The target was an mRNA interferase from Bacilli.

Target sequence: MAIKKDIKRGDIFFADLSPVVGSEQGGQRPVVIVQNNVGNQHSPTVIVAPITAKIAKPKLPTHVGLPAESVDTGIGKDSVILLEQIRTLDKRRLQDKIGTVPAELVVKIDQALFISLGLV

Starting minibinder sequence: SAEAMIKYQDELIAELEDLLKKGAKISRETIIKMFRGFLAEYMSFVAKELAKPDEEEGTIGGVTFKEWDELMAKMERVIDLFFALLRQQ

Backbone model:
């Protein structure tokens, strides 16, 4: 029997984001799950934000930093969550779970989402 | 310039801290307009610096890594204060 993938808000998975155009973050990369857990359980899709190490620290109000020393993330280098580039993905695009965001960063993710979506 | 943006951030932080301390009653609309004004200035500054080639090692655009650290720390402080002000209403 296939084991159901457990997906929670704040989880970090590898995912294939291709194809993309222009400035869109693409390729095989870590993503953080930002969708609510009811949707994560019941929907065939998830909402994610890509993570990049191309910049080590946030530059925009829609960025959240992931320090290298945050061992729970599974990334191991300074990186940035890009909340201006959230996407809907089919769950089949998710590969291995590699970690979770620290609980203290969830508030920062929420703030960045509010800013990104014009809710403030 | 980075110095000018840091000064702007400092002045805004001081104003927001004072409003919170006073328990100022401010409409949600006014708080959001203040925040959007800050975002426009900050985004314009960042876009300008990211469009430049790095001036030398240890910079992104014309801004040093130390200056970026300060800008980002203050940007995060401004954001925290705006959300605190919204919650206070």

All structures and binding outcomes described here were computed, and none was measured.

The first candidate, R36->K + V46->D + F83->Q, was predicted to bind far more loosely than the starting design, which served as the baseline. Binder R36 had hydrogen-bonded to the backbone of target G118 and V120, binder V46 had rested on target L60, and binder F83 had lain against target Q111, F114 and V120. The candidate could not be placed reliably on the target. Putting polar groups against largely nonpolar surfaces, while giving up arginine's branched hydrogen-bond donor, was a plausible cause.

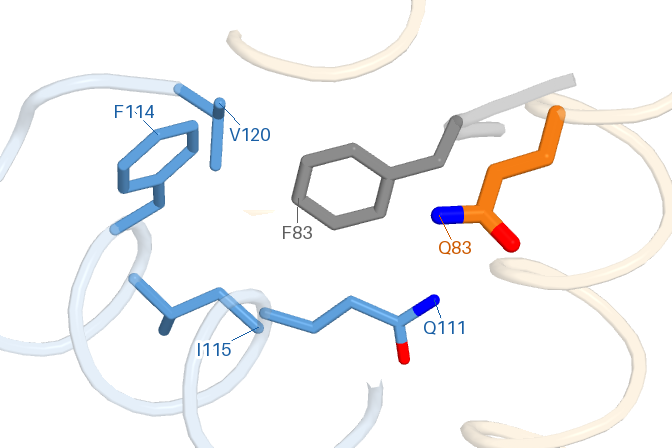
F83->Q beside target Q111, F114, I115 and V120, with the old side chain in gray, the new one in orange and target residues in blue. These views use one predicted model apiece and draw its polar contacts as dashes; the text goes by what most predictions agree on, which may be fewer bonds.

When R28->K + D80->Y + F83->H was applied, modelled binding weakened sharply, and no dependable bound arrangement emerged. Binder R28, in helix 2, had made no lasting contact. In helix 3, tyrosine removed the charge that had paired D80 with target K108, and histidine offered a smaller, more polar ring to target F114 and V120. Those two swaps were the likelier sources of the loss.

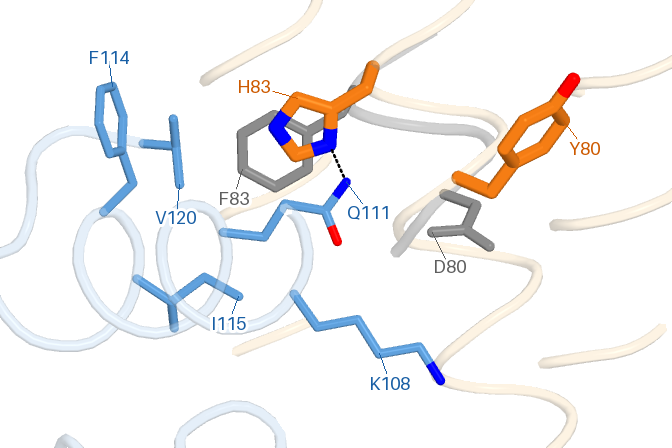
F83->H and D80->Y with target K108, Q111, F114, I115 and V120.

F35->R + I79->L impaired predicted binding and left the binder's position uncertain. Both original side chains had touched target I115, with F35 also reaching target V120 and I79 reaching target P61 and Q111. A charged arginine seemed ill suited to this hydrophobic patch, although leucine's different branching could also have disturbed the fit.

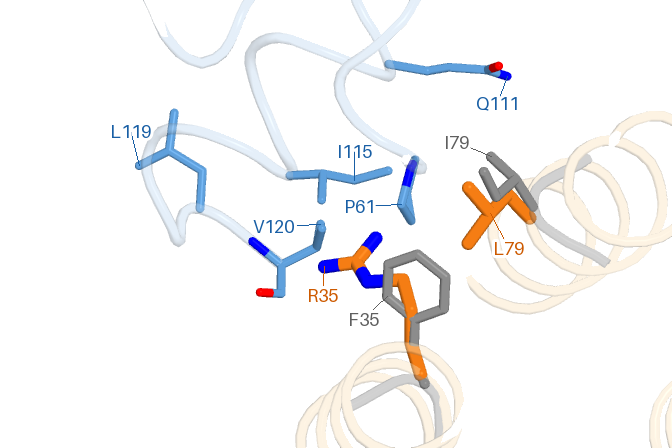
I79->L and F35->R, overlaid on the baseline's pose, with target P61, Q111, I115, L119 and V120.

Set against the baseline, L39->W + Y42->E + M72->F was computed to bind much more weakly, with no trustworthy model of the complex. Binder L39 and Y42 had both leaned on target P61, L39 had also met target I115, and M72 had lain along target P58 and K59. Added bulk and a new charge around P61 may have spoiled the fit to this loop, but the effects of the swaps could not be separated.

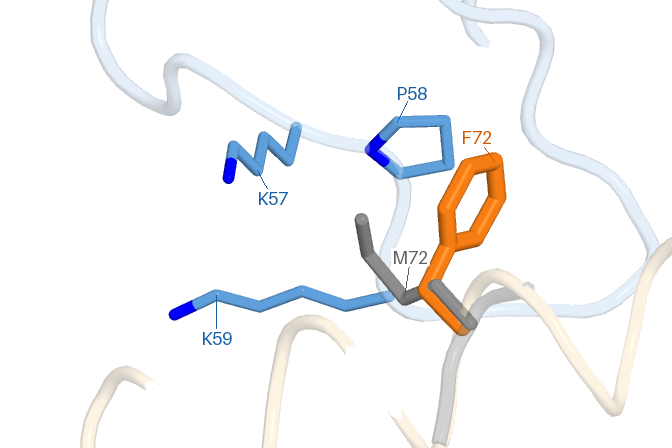
M72->F beside target K57, P58 and K59.

The interaction made by A51->E + D54->P gained predicted strength, and this candidate became the baseline. Neither binder position, 51 in helix 2 or 54 in the following loop, touched the target steadily before or after. Elsewhere, binder L39 lost contact with target I115 and binder M43 with target P61, so the contacts did not explain the gain. Proline restricts backbone motion and might have steadied the loop.

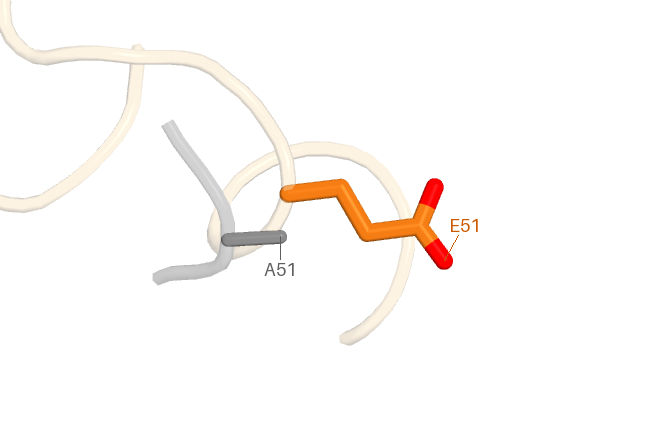
A51->E on the binder, with no target residue near enough to be drawn.

R36->G + V46->N + I79->H came out far looser than the new baseline in the prediction, and its placement was unresolved. Glycine removed the side chain that had held the backbone of target G118 and V120, and may also have destabilized helix 2. The other swaps put polar groups where nonpolar ones had met target L60, P61 and I115. Any of these changes could have been costly.

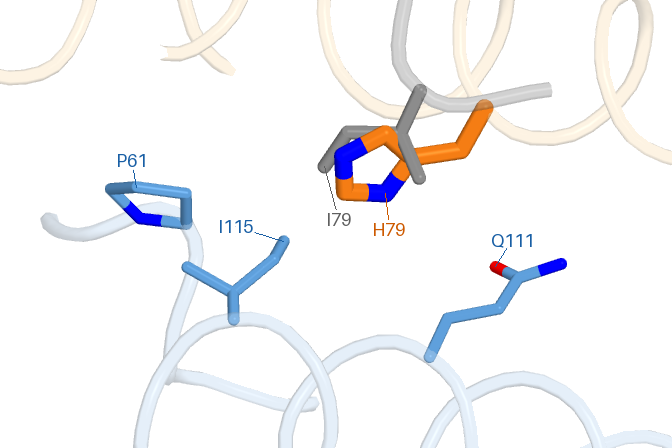
I79->H with target P61, Q111 and I115.

With Y42->E + F82->M in place, the expected hold on the target weakened. In the baseline, binder Y42 had covered target P61 and hydrogen-bonded to the backbone of target K59, while binder F82 had touched target V120. Neither replacement kept a steady contact. Neighboring contacts shifted too: binder M43 and V46 left target L60 and binder W68 left target K59. Gains by binder L39, M43 and M75, on target I115, P61 and L60 respectively, apparently did not make up for the missing rings.

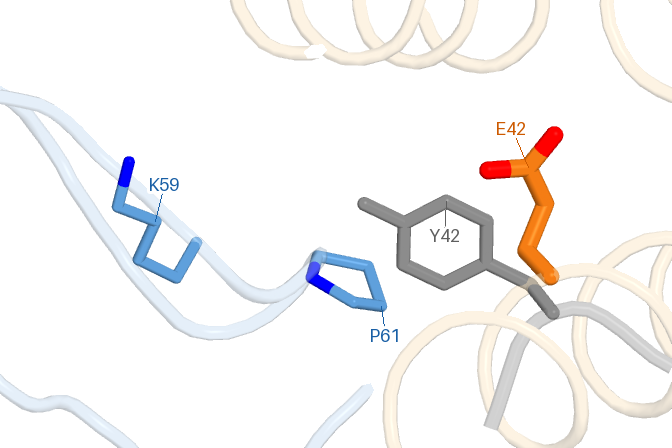
Y42->E next to target K59 and P61.

T64->S + F65->Y + M72->F improved computed binding, and all three swaps were carried forward. Binder position 64 stayed off the target, and Y65 only grazed target K57. F72 rested on target K59 alone, whereas methionine had spanned target P58, K59 and L60. Binder V46 moved from target L60 to P58, where binder L50 joined it, and binder M43 regained target P61. Binder W68 lost target K59, and binder E76 its salt bridge to target K108. Better seating of helix 2 on the target loop was a possible explanation, though no single swap could be credited.

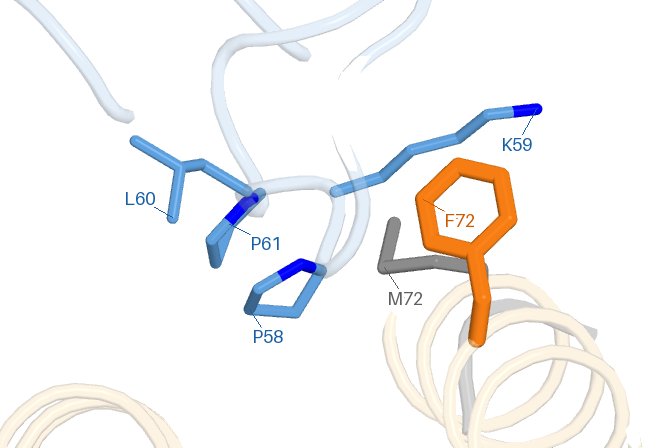
M72->F alongside target P58, K59, L60 and P61.

Compared with this baseline, F35->Q + D80->N was predicted to bind far more weakly. Binder F35 had nestled against target I115 and V120, but glutamine merely brushed V120. Binder N80 formed a hydrogen bond to target Q111 in place of aspartate's salt bridge to target K108. Binder I79 also came away from target P61, and binder F83 from target I115. The new hydrogen bond seemed a poor exchange for a charge pair and a close-fitting hydrophobic cluster.

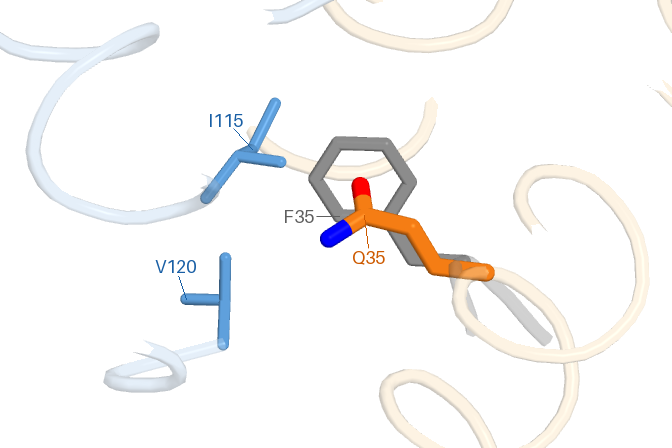
F35->Q with target I115 and V120.

The modelled interaction of R36->Y + Y42->F lost a great deal of strength, and no reliable complex was obtained. Both original residues had hydrogen-bonded to the target backbone, R36 at V120 and Y42 at K59. Phenylalanine lacks the hydroxyl needed for the latter bond, and a rigid tyrosine probably could not reproduce the flexible reach of arginine.

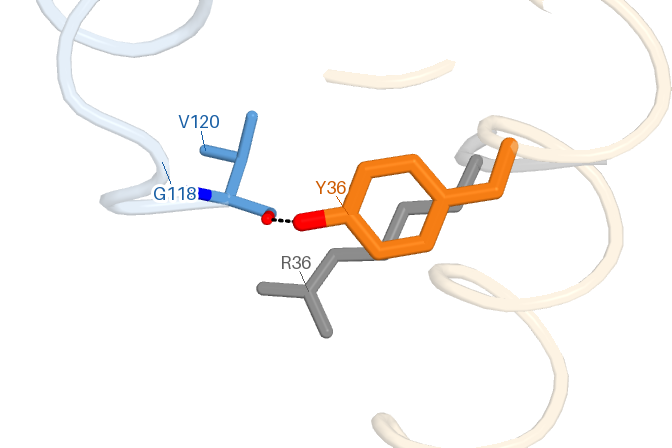
R36->Y near target G118 and V120.

I32->G + V46->F + L50->S was predicted to be looser than the baseline. Shrinking binder I32 ended its contact with target V120, and shrinking binder L50 ended its contact with target P58. The larger F46 lay on target K59 and L60 instead of P58, while binder F83 lost target I115. Uncovering these nonpolar surfaces, perhaps along with glycine's low helix propensity, appeared to outweigh anything the new ring supplied.

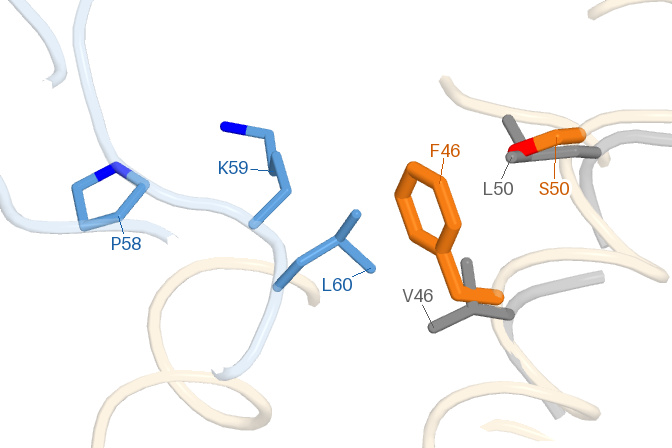
V46->F and L50->S with target P58, K59 and L60.

When Y42->W + V46->W + R87->A was introduced, computed binding fell steeply. Binder W42 stayed on target P61 but lacked tyrosine's hydrogen bond to the target K59 backbone. W46 took over that bond and, unlike valine on target P58, lay against target K59 and L60. Alanine removed only a marginal contact between binder R87 and target Q111. Binder L50 lost target P58, and binder I60 lost target K57 and P58, suggesting that the bulky indoles pushed neighboring side chains off the loop.

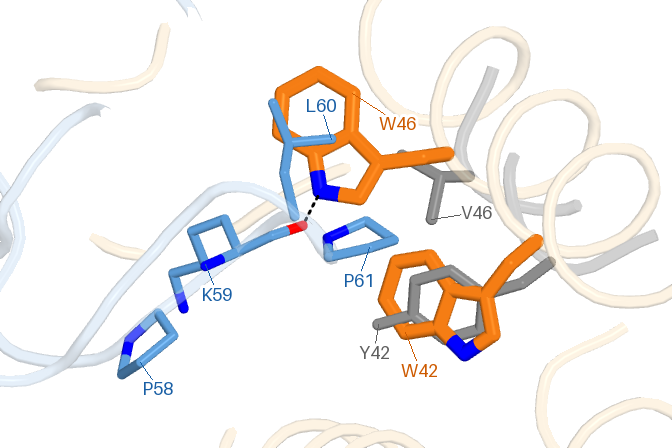
Y42->W and V46->W beside target P58, K59, L60 and P61.

M75->H + I79->V + L86->V severely impaired predicted binding, leaving no credible placement to inspect. All three swaps lay in binder helix 3, where M75 had contacted target L60 and P61, I79 had bridged target P61 and I115, and L86 had just reached target V120. A polar ring and two shorter side chains probably left this face of the helix less able to fill the hydrophobic interface.

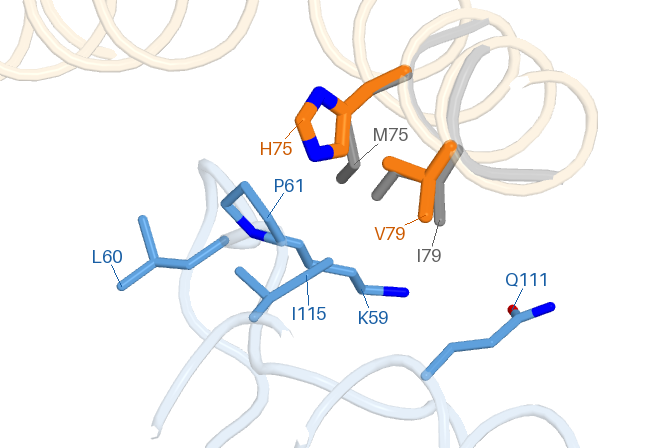
I79->V and M75->H, overlaid on the baseline's pose, with target K59, L60, P61, Q111 and I115.

Relative to the baseline, L50->E + F72->E was modelled as binding more tightly, and both swaps were kept. Binder E50 preserved leucine's contact with target P58. E72 still lay against target K59 and added a hydrogen bond to its backbone, while binder E76 formed a salt bridge with the same lysine. Binder V46 picked up target L60, and binder Y65 target A56. In exchange, binder Y42 lost its backbone bond to target K59 and binder D69 its salt bridge to target K57. Glutamate plausibly suited this lysine-rich loop by combining a short nonpolar stem with an acidic tip, although neither swap was tested alone.

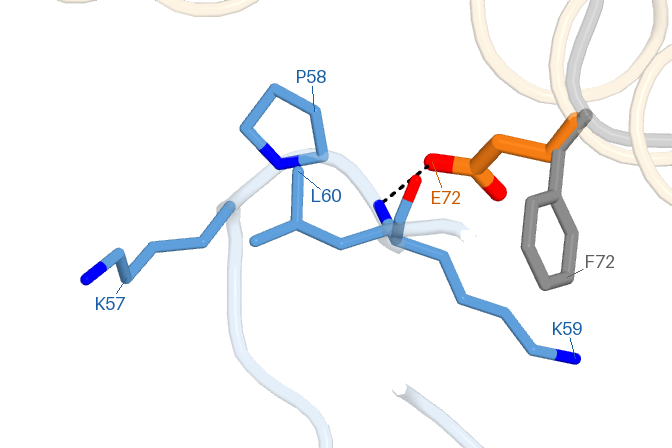
F72->E with target K57, P58, K59 and L60.

The interaction made by Y42->F + I60->K lost much of the baseline's predicted strength. Binder F42 remained on target P61, as tyrosine had. In the binder loop, I60 had spanned target A56, K57 and P58, whereas lysine touched only K57, and binder E50 also lost target P58. Reduced packing and a positive charge beside a target lysine made I60->K the likelier cause, but a role for the missing hydroxyl was not excluded.

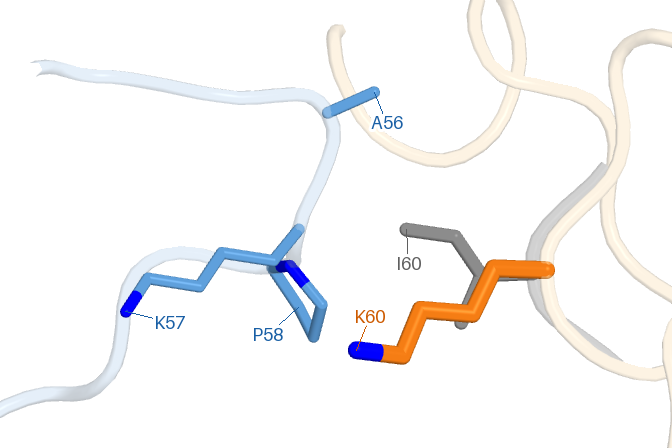
I60->K next to target A56, K57 and P58.

W68->Y + I79->H + D80->E was computed to be far looser than the baseline. Binder Y68 extended tryptophan's contact with target P58 to A56 and K57, and H79 still met target P61 and I115. E80 failed to keep the salt bridge to target K108, which paired with binder E76 instead. Binder Y42 regained its bond to the target K59 backbone and binder E72 paired with target K54, but binder R36, L39 and E50 lost their packing against target V120, I115 and P58 respectively. The added polar contacts apparently could not offset those losses and a polar histidine in a hydrophobic site.

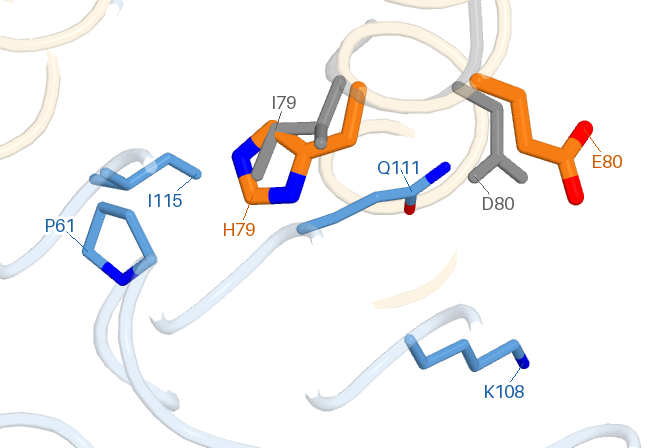
I79->H and D80->E with target P61, K108, Q111 and I115.

When R36->I + E50->W + I60->W was applied, expected binding weakened greatly. Isoleucine could not form arginine's hydrogen bonds to the backbone of target G118 and V120, and scarcely reached V120. Binder W50 spread from target P58 onto K57 and L60, binder W60 retained target A56, K57 and P58, and binder M75 lost target L60. Broader aromatic coverage of the loop seemed not to compensate for releasing the target backbone and removing an acidic side chain.

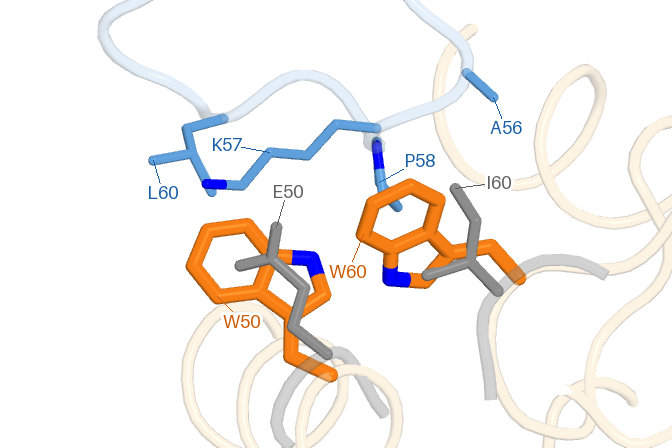
I60->W and E50->W beside target A56, K57, P58 and L60.

The best design overall was the baseline established by L50->E + F72->E. It differed from the start by L50->E + A51->E + D54->P + T64->S + F65->Y + M72->E and was predicted to bind far better, with a confidently modelled interface.

Final sequence: SAEAMIKYQDELIAELEDLLKKGAKISRETIIKMFRGFLAEYMSFVAKEEEKPPEEEGTIGGVSYKEWDELEAKMERVIDLFFALLRQQ

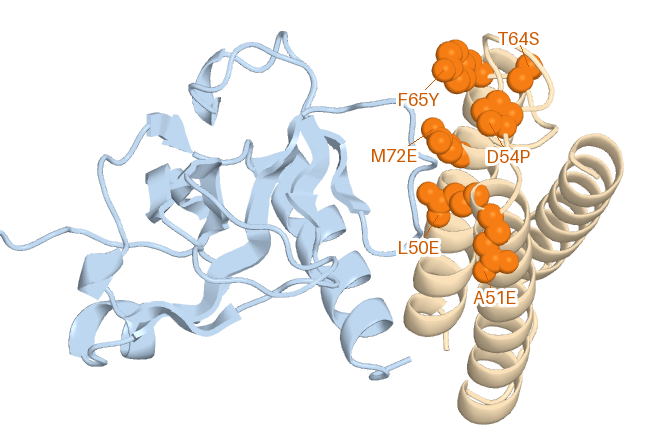
The whole final complex, with the target in pale blue, the binder in pale orange and side chains that differ from the start as orange spheres.

Taken together, the predictions favored a hydrophobic center with well-placed polar contacts around it, although every candidate combined swaps and the preferences at single positions were therefore inferred. Binder I32, F35, L39, I79 and F83 covered the patch formed by target F114, I115 and V120, with aromatic rings favored at 35 and 83 and isoleucine at 79. Along the target loop from A56 to P61, the favored binder residues were tyrosine at 42, compact nonpolar side chains at 46 and 60, and methionine at 75, supported by M43, Y65 and W68. At the edges, the predictions favored binder R36 for the backbone of target G118 and V120, binder D80 for target K108, and glutamates at 50, 72 and 76 beside target P58 and K59. They argued against polar or charged residues in the hydrophobic center, larger rings at binder 42 and 46, and lysine at binder 60. Even conservative replacements of binder R36, Y42, I79 or D80 appeared only in candidates predicted to bind more weakly.